Researcher: The target is a bacterial dinitrogenase iron-molybdenum cofactor biosynthesis domain-containing protein: MKIALPVNEDKETVCISFGRTPLFLVLDAATGEKEYVDNSAAASQGGAGIKAAQILVDNGVDVLLTPRCGENAAAVFQAAEVAMYKTEGDSVEENLAAFKAGKLAVLSEIHSGFHNHGGK

The starting minibinder is: DDEFERIVRELMERLSERHRRRIRALLRLLRRLQRRLRREMRSGNPDRREIRSLIFDIIELRELIIRLARKSLREDRRRRRRRGGRRDDDDDDD

Computed backbone of the complex, before any changes:
């Protein structure tokens, strides 16, 4: 089982921007192995959420822990059977521990309406 | 285009109903993005950044749909062989 989080460059704090996070942490829960995947979607001219979701699906991610996720990215994750949980606070290690303890809620707040600065 | 739609139709016919539902959800997203692109292109004040973003989204989503459908078909074939080649209950959903 592989667990992913959007992380800041310090690798210790959760990034609030799923699609434009600098890095994803990908943890193999069976081996404890951690991989930090550069998010090439962060520099995208648009569509960062879908491209970021595609990166994680291609890396075999089964579970995403994130503070928020856009509607388009969520549709990709749902189709790929990636489970989504809402992070609590910004500590990567605390969120991993909370997930393993079954204490994180399913991500129910799908981010919508931000497609550009023109408002929607 | 015609080739994308033909490939997806062929793959969908061979998928279990569970996987078909998931690919349909992505196809609905694709149609929404295509409608948004057409609407923005026809606008009296089109947002060029939004148009570019939608084009990238559509391209990436089309590629993902094919990849995921092929992966799902391999998974369905593996399950059927384990069960002696019979469909499971999910495959019989209309």
């Amino acid at each position: 089982m592989k667990i992913a989080l959007p992380v800041n460059e310090d690798k210790e704090t959760v990034c609030i921007s799923f699609g434009r996070t600098p890095l994803f942490l990908v943890l193999d829960a069976a081996t404890g192995e951690k991989e930090y995947v550069d998010n090439s979607a962060a520099a995208s001219q648009g569509g960062a959420g879908i491209k970021a979701a595609q990166i994680l699906v291609d890396n075999g991610v089964d579970v995403l822990l994130t503070p928020r996720c856009g509607e388009n990215a969520a549709a990709v994750f749902q189709a790929a059977e990636v489970a989504m949980y809402k992070t609590e606070g910004d500590s990567v290690e605390e969120n991993l521990a909370a997930f393993k303890a079954g204490k994180l809620a399913v991500l129910s707040e799908i981010h919508s309406g931000f497609h550009n600065h023109g408002g929607k | 285009d015609d080739e994308f739609e033909r490939i997806v139709r062929e793959l969908m016919e061979r998928l279990s109903e569970r996987h078909r539902r998931r690919i349909r959800a992505l196809l609905r997203l694709l149609r929404r993005l295509q409608r948004r692109l057409r609407r923005e292109m026809r606008s009296g004040n089109p947002d060029r950044r939004e148009i570019r973003s939608l084009i990238f989204d559509i391209i990436e989503l089309r590629e993902l749909i094919i990849r995921l459908a092929r992966k799902s078909l391999r998974e369905d074939r593996r399950r059927r062989r384990r069960r002696g080649g019979r469909r499971d209950d999910d495959d019989d959903d209309d």

Modeller: All structures and binding changes here are computed predictions, unconfirmed by measurement.

Researcher: With the starting binder as our template, the best design so far, does Arg67Val bind less or more avidly?

Modeller: About equally avidly, by prediction, so the template stays. Arg67, on the binder's third helix, rests against target Gln54 and forms a salt bridge with target Asp58. Valine cannot keep that bridge, but the variant's placement is uncertain, so the tolerance is unexplained.

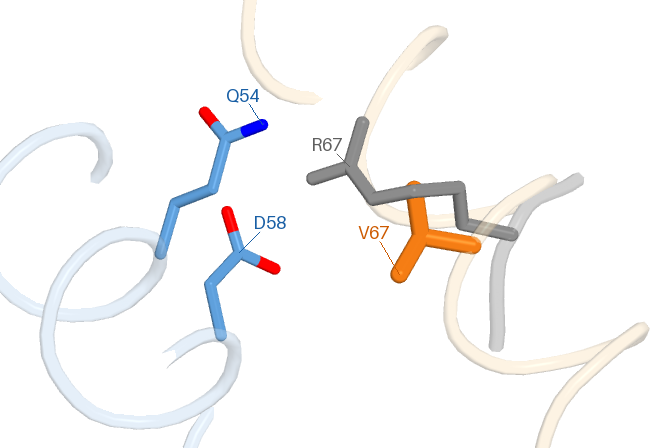
Arg67Val beside target Gln54 and Asp58, with the old side chain gray, the new one orange and target residues blue. These views use one predicted model apiece and draw its polar contacts as dashes; a bond that most other predictions lack is treated as absent in the text.

Researcher: Will Leu26Gln/Arg36Gln/Glu50Gln/Leu64Ile let the binder engage more strongly?

Modeller: No, less strongly in the prediction. In the template, Leu26 on the second helix meets target Ala79, and Leu64 on the third meets target Gln54 and Val76. Binder Arg36 grazes target His115, while binder Glu50 has no stable partner. Making position 26 polar may cost hydrophobic contact, but no pose is reliable and no mutation is isolated.

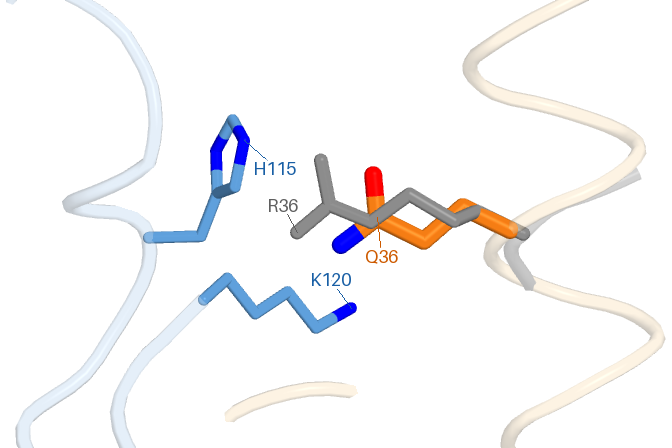
Arg36Gln, overlaid on the earlier pose, near target His115 and Lys120.

Researcher: What is the expected outcome of Arg18His/Arg22Asn/Asp57Glu/Leu64Tyr?

Modeller: Likely comparable to the template, which stays. Both arginines, on the second helix, pair with target Glu81. Asp57, on the third, hydrogen-bonds to the target's Gly47 backbone and touches its Ile50. The variant has no dependable placement, so I cannot tell whether losses and gains cancel.

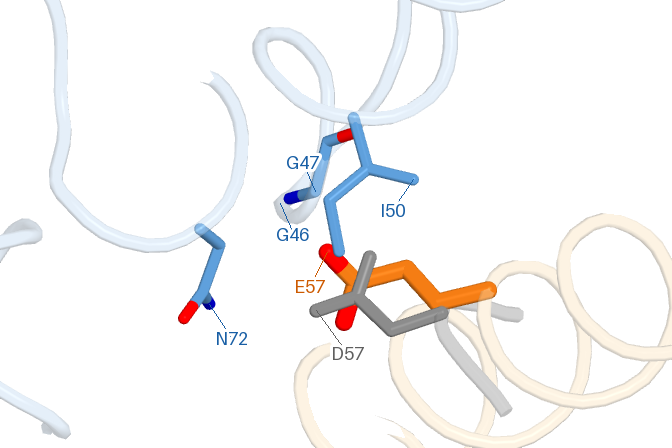
Asp57Glu with target Gly46, Gly47, Ile50 and Asn72.

Researcher: What happens if we go with Leu26Gln/Ser53Ala/Asp57Phe/Leu64Met?

Modeller: Predicted binding gets weaker. Binder Ser53 only brushes the target's Gly46 and Gly47 loop, but phenylalanine at 57 cannot reproduce aspartate's hydrogen bond there, and position 26 again turns polar. Either could hurt, though the mutations come together and the new pose is unresolved.

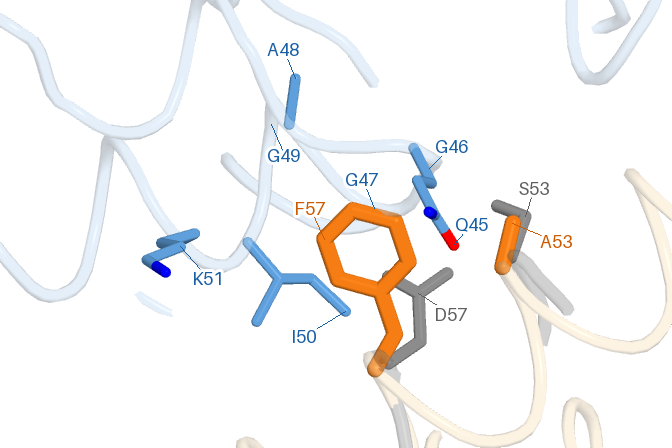
Asp57Phe/Ser53Ala, overlaid on the earlier pose, along target Gln45 to Lys51.

Researcher: Does the Ala25Ile variant bind less or more avidly?

Modeller: More avidly, as modelled, and it becomes the template. Ala25 on the second helix has no lasting contact, whereas isoleucine reaches Ala75 on a target helix. The added nonpolar contact plausibly outweighs a hydrogen bond lost between binder Arg52 and target Gln45.

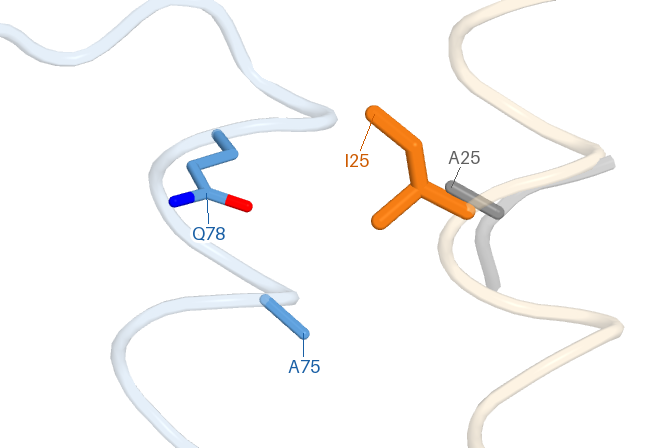
Ala25Ile beside target Ala75 and Gln78.

Researcher: Will Arg22Phe make it engage more strongly?

Modeller: No, it is expected to engage less strongly. Binder Arg22 lies against target Ala79 and Glu81, forming a salt bridge with the latter. Phenylalanine offers that carboxylate no polar partner, a possible cause, although its own placement is unclear.

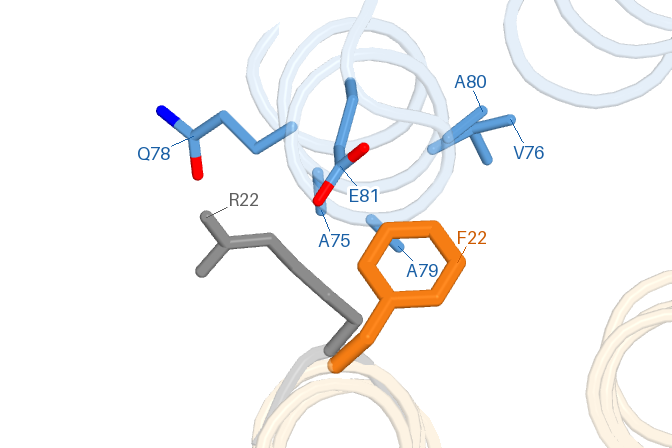
Arg22Phe, overlaid on the earlier pose, near target Ala79, Ala80 and Glu81.

Researcher: Give me the expected outcome of Leu29Ile.

Modeller: Likely impaired relative to the template. Leu29, on the second helix, leans on target Asn72. Isoleucine branches closer to the backbone and may fit this helical site less well, but there is no trustworthy pose to show it.

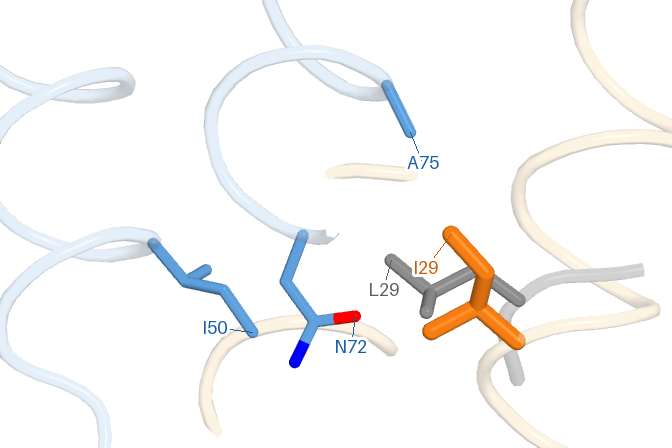
Leu29Ile with target Ile50, Asn72 and Ala75.

Researcher: What happens to binding with Arg36Tyr?

Modeller: It is predicted to weaken. Arg36, on the second helix, has no consistent target contact in this template, and the variant cannot be placed with confidence. The contacts don't explain this loss.

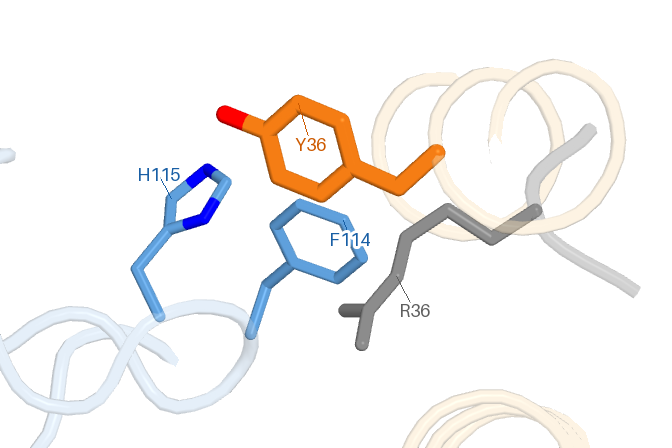
Arg36Tyr near target Phe114 and His115.

Researcher: Does Leu68Phe bind less or more avidly than the template?

Modeller: More avidly in the prediction, so it is carried forward. Leu68 on the third helix touches target Ala79; phenylalanine sits against target Ala80, and binder Leu29 gains contact with target Ala75. A broad ring may cover these small alanine side chains better.

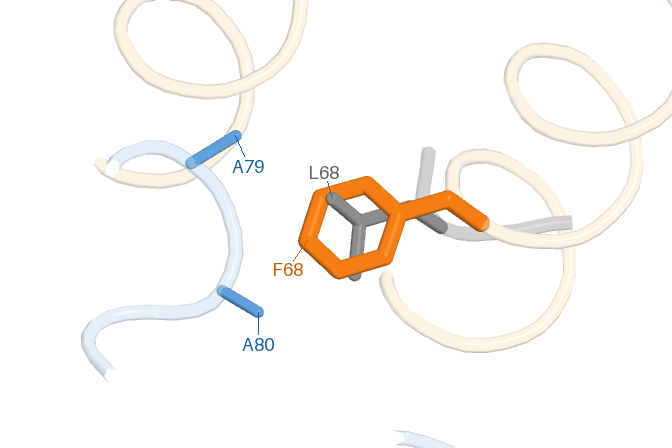
Leu68Phe beside target Ala79 and Ala80.

Researcher: Will Arg22Asn on its own strengthen engagement?

Modeller: Yes, modelled engagement is stronger, and the template takes it. Asparagine keeps arginine's contacts with target Ala79 and Glu81, including the hydrogen bond to the Ala79 backbone, and replaces the Glu81 salt bridge with a hydrogen bond. Binder Phe68 also gains target Ala79. A shorter polar side chain may serve both partners while giving up less flexibility.

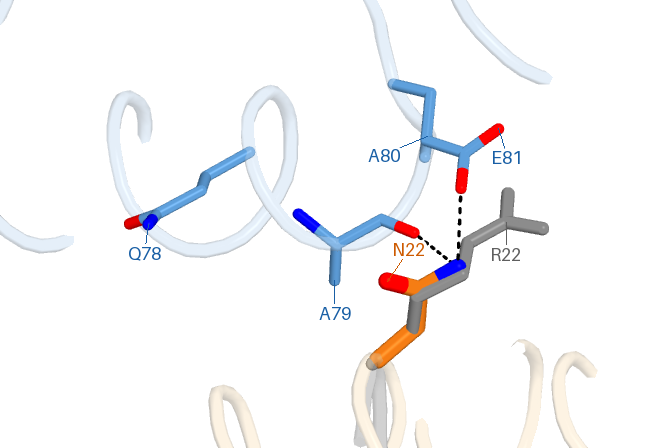
Arg22Asn with target Gln78 to Glu81.

Researcher: What outcome is expected for Asn22Lys?

Modeller: Likely impaired, so asparagine stays. Lysine restores the salt bridge to target Glu81 but loses the hydrogen bonds, and binder Ile25 loses target Ala75. This suggests that hydrogen-bond geometry and neighbouring packing matter more here than charge pairing.

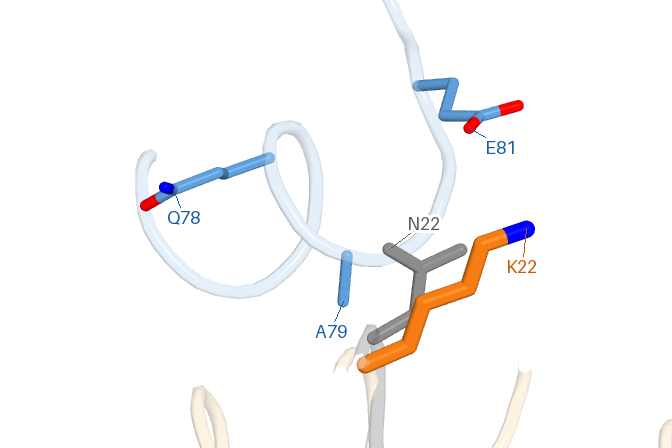
Asn22Lys near target Gln78, Ala79 and Glu81.

Researcher: And if we go with Arg36Val?

Modeller: Predicted binding is roughly unchanged, and the template keeps arginine. Neither residue holds a contact with the target, which fits a neutral result.

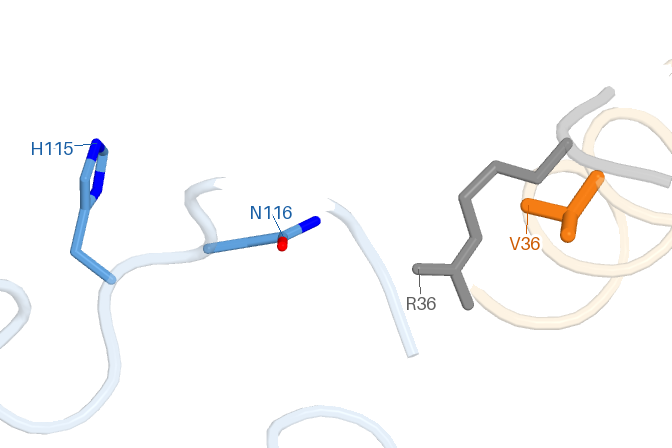
Arg36Val near target His115 and Asn116.

Researcher: Is binding less or more avid with Leu64Val?

Modeller: More avid, as computed, making this the template. Valine keeps leucine's contacts with target Gln54 and Val76 and adds target Ile50. Binder Leu26 also gains target Ala75, and binder Glu60 gains target Ile50. The smaller side chain may let both helices settle closer.

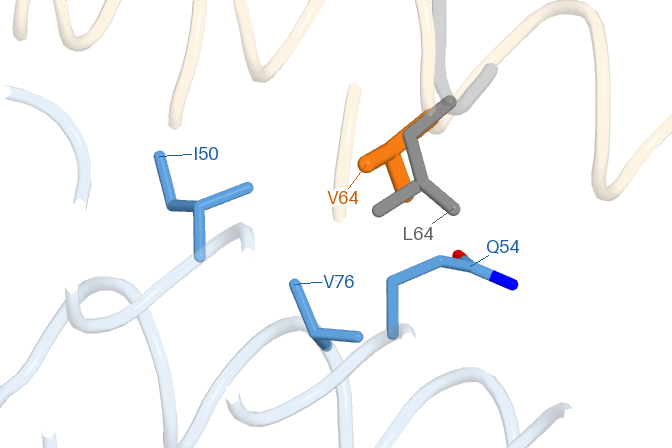
Leu64Val among target Ile50, Gln54 and Val76.

Researcher: Will Met41Arg/Ser53Val/Phe56Asn/Glu60Ala let it engage more strongly?

Modeller: Yes, more strongly by prediction, and all four enter the template. Position 41, on the second helix, has no regular contact before or after. On the third, Val53 gains target Gly46, while Asn56 keeps phenylalanine's contacts with target Gln45 and Gly46 and adds a hydrogen bond to the Gln45 backbone. Binder Ala60 retains target Ile50 and adds Lys51 beside it. Compact side chains may suit this glycine-rich loop and adjoining helix, but no single mutation can take the credit.

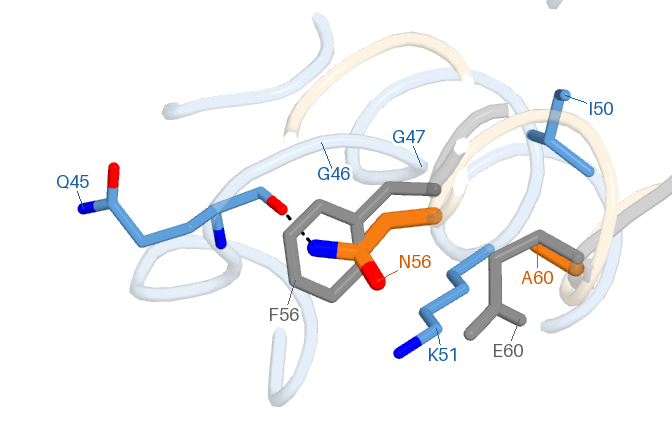
Phe56Asn/Glu60Ala with target Gln45, Gly46, Gly47, Ile50 and Lys51.

Researcher: Give me the expected outcome of Leu33Glu/Arg36Thr/Asp57Leu/Ala60Met.

Modeller: Likely greatly impaired. Binder Asp57 hydrogen-bonds to the target's Gly47 backbone and Asn72; leucine trades both for contact with target Ile50. Methionine at 60 touches target Gly47 and Lys51 but leaves Ile50, and binder Asn56 loses target Gly46. Position 33 goes from skimming target Asn72 to a salt bridge with target Lys120, binder Leu61 gains target Ile50, and position 36 stays unengaged. The lost hydrogen bonds are a plausible cause, though this step doesn't isolate them.

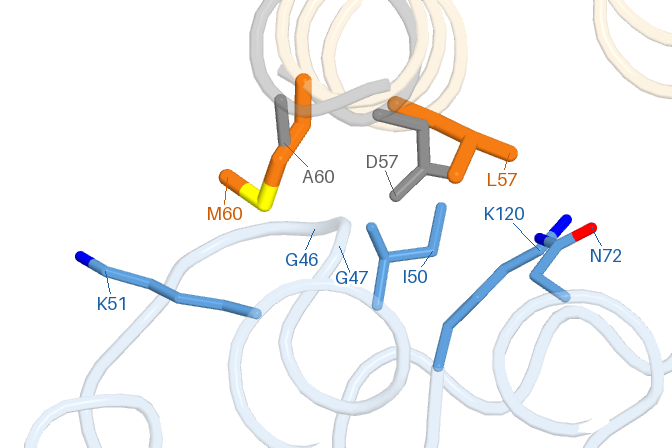
Asp57Leu/Ala60Met with target Gly47, Ile50, Lys51, Asn72 and Lys120.

Researcher: What happens with Asp57Glu alone?

Modeller: Little changes in predicted binding, so aspartate stays. Glutamate keeps the hydrogen bond to target Asn72 and still touches target Gly47, though without the backbone bond. Keeping a carboxylate bonded to that asparagine may be enough.

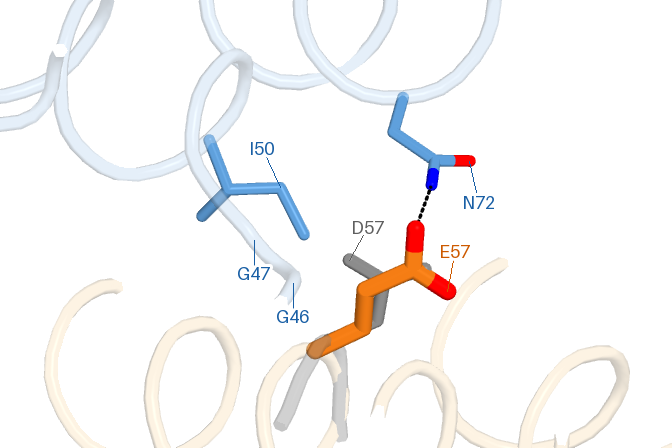
Asp57Glu beside target Gly46, Gly47, Ile50 and Asn72.

Researcher: Does Asn56Gln bind less or more avidly?

Modeller: About equally avidly, as modelled, and it is not adopted. Glutamine touches target Gly46 but gives up the contact and backbone bond with target Gln45, while binder Val53 loses target Gly46. Those loop contacts appear dispensable.

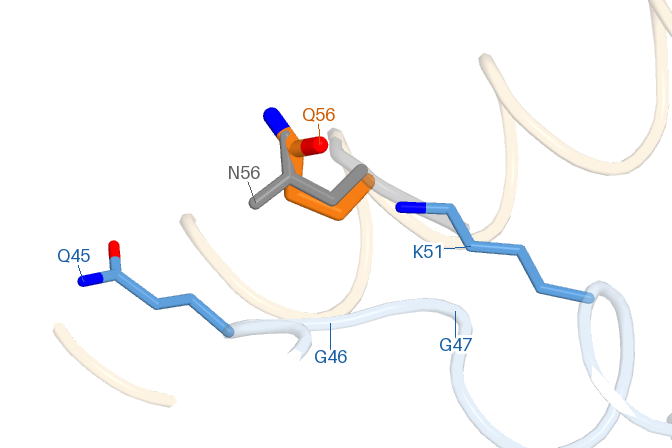
Asn56Gln near target Gln45, Gly46, Gly47 and Lys51.

Researcher: Will Leu29Asp let the binder engage more strongly?

Modeller: No, about as strongly in the prediction, so leucine stays. Aspartate keeps the contacts with target Asn72 and Ala75. Binder Arg32 gains a hydrogen bond to that asparagine and binder Leu33 settles against it; binder Arg36 reaches target Phe114, while binder Val53 loses target Gly46. Since isoleucine fares worse here, shape may matter more than hydrophobicity.

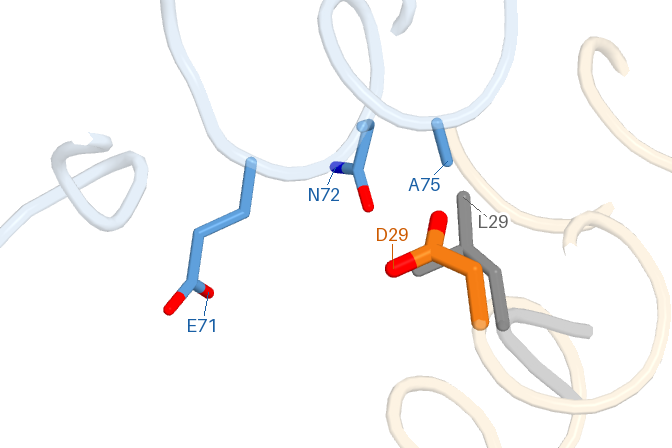
Leu29Asp beside target Glu71, Asn72 and Ala75.

Researcher: Which design is best overall?

Modeller: The one carrying Arg22Asn/Ala25Ile/Met41Arg/Ser53Val/Phe56Asn/Glu60Ala/Leu64Val/Leu68Phe. It has a confidently modelled interface and is predicted to bind far better than the start: DDEFERIVRELMERLSERHRRNIRILLRLLRRLQRRLRRERRSGNPDRREIRVLINDIIALREVIIRFARKSLREDRRRRRRRGGRRDDDDDDD

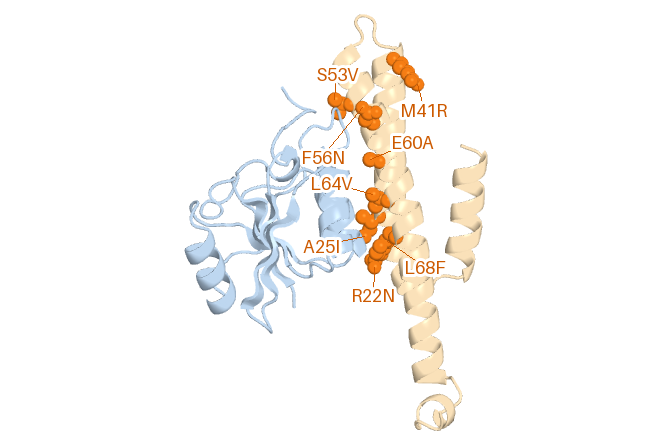
The final complex, with the target pale blue, the binder pale orange and side chains that differ from the start as orange spheres.

Researcher: What does this target want from a binder?

Modeller: The predictions favor closely fitted nonpolar side chains over the target's Ile50, Ala75, Val76, Ala79 and Ala80. On the binder, that means Ile25, Val64 and Phe68, each supported by its own step, alongside Leu26. Compact Val53, Asn56 and Ala60, around the target's glycine-rich loop, are supported only as a group with Arg41.

They also favor polar partners around that patch: binder Asn22 for the target's Ala79 backbone and Glu81, and aspartate or glutamate at 57 for target Asn72. Binder Arg18, Arg32 and Arg67 pair with target Glu81, Glu71 and Asp58 respectively, though none is shown to be essential.

The predictions argue against phenylalanine or lysine at binder position 22, isoleucine at 29 and tyrosine at 36. Glutamine at 26 and hydrophobic residues at 57 also look unfavorable, but that evidence comes only from combined mutations.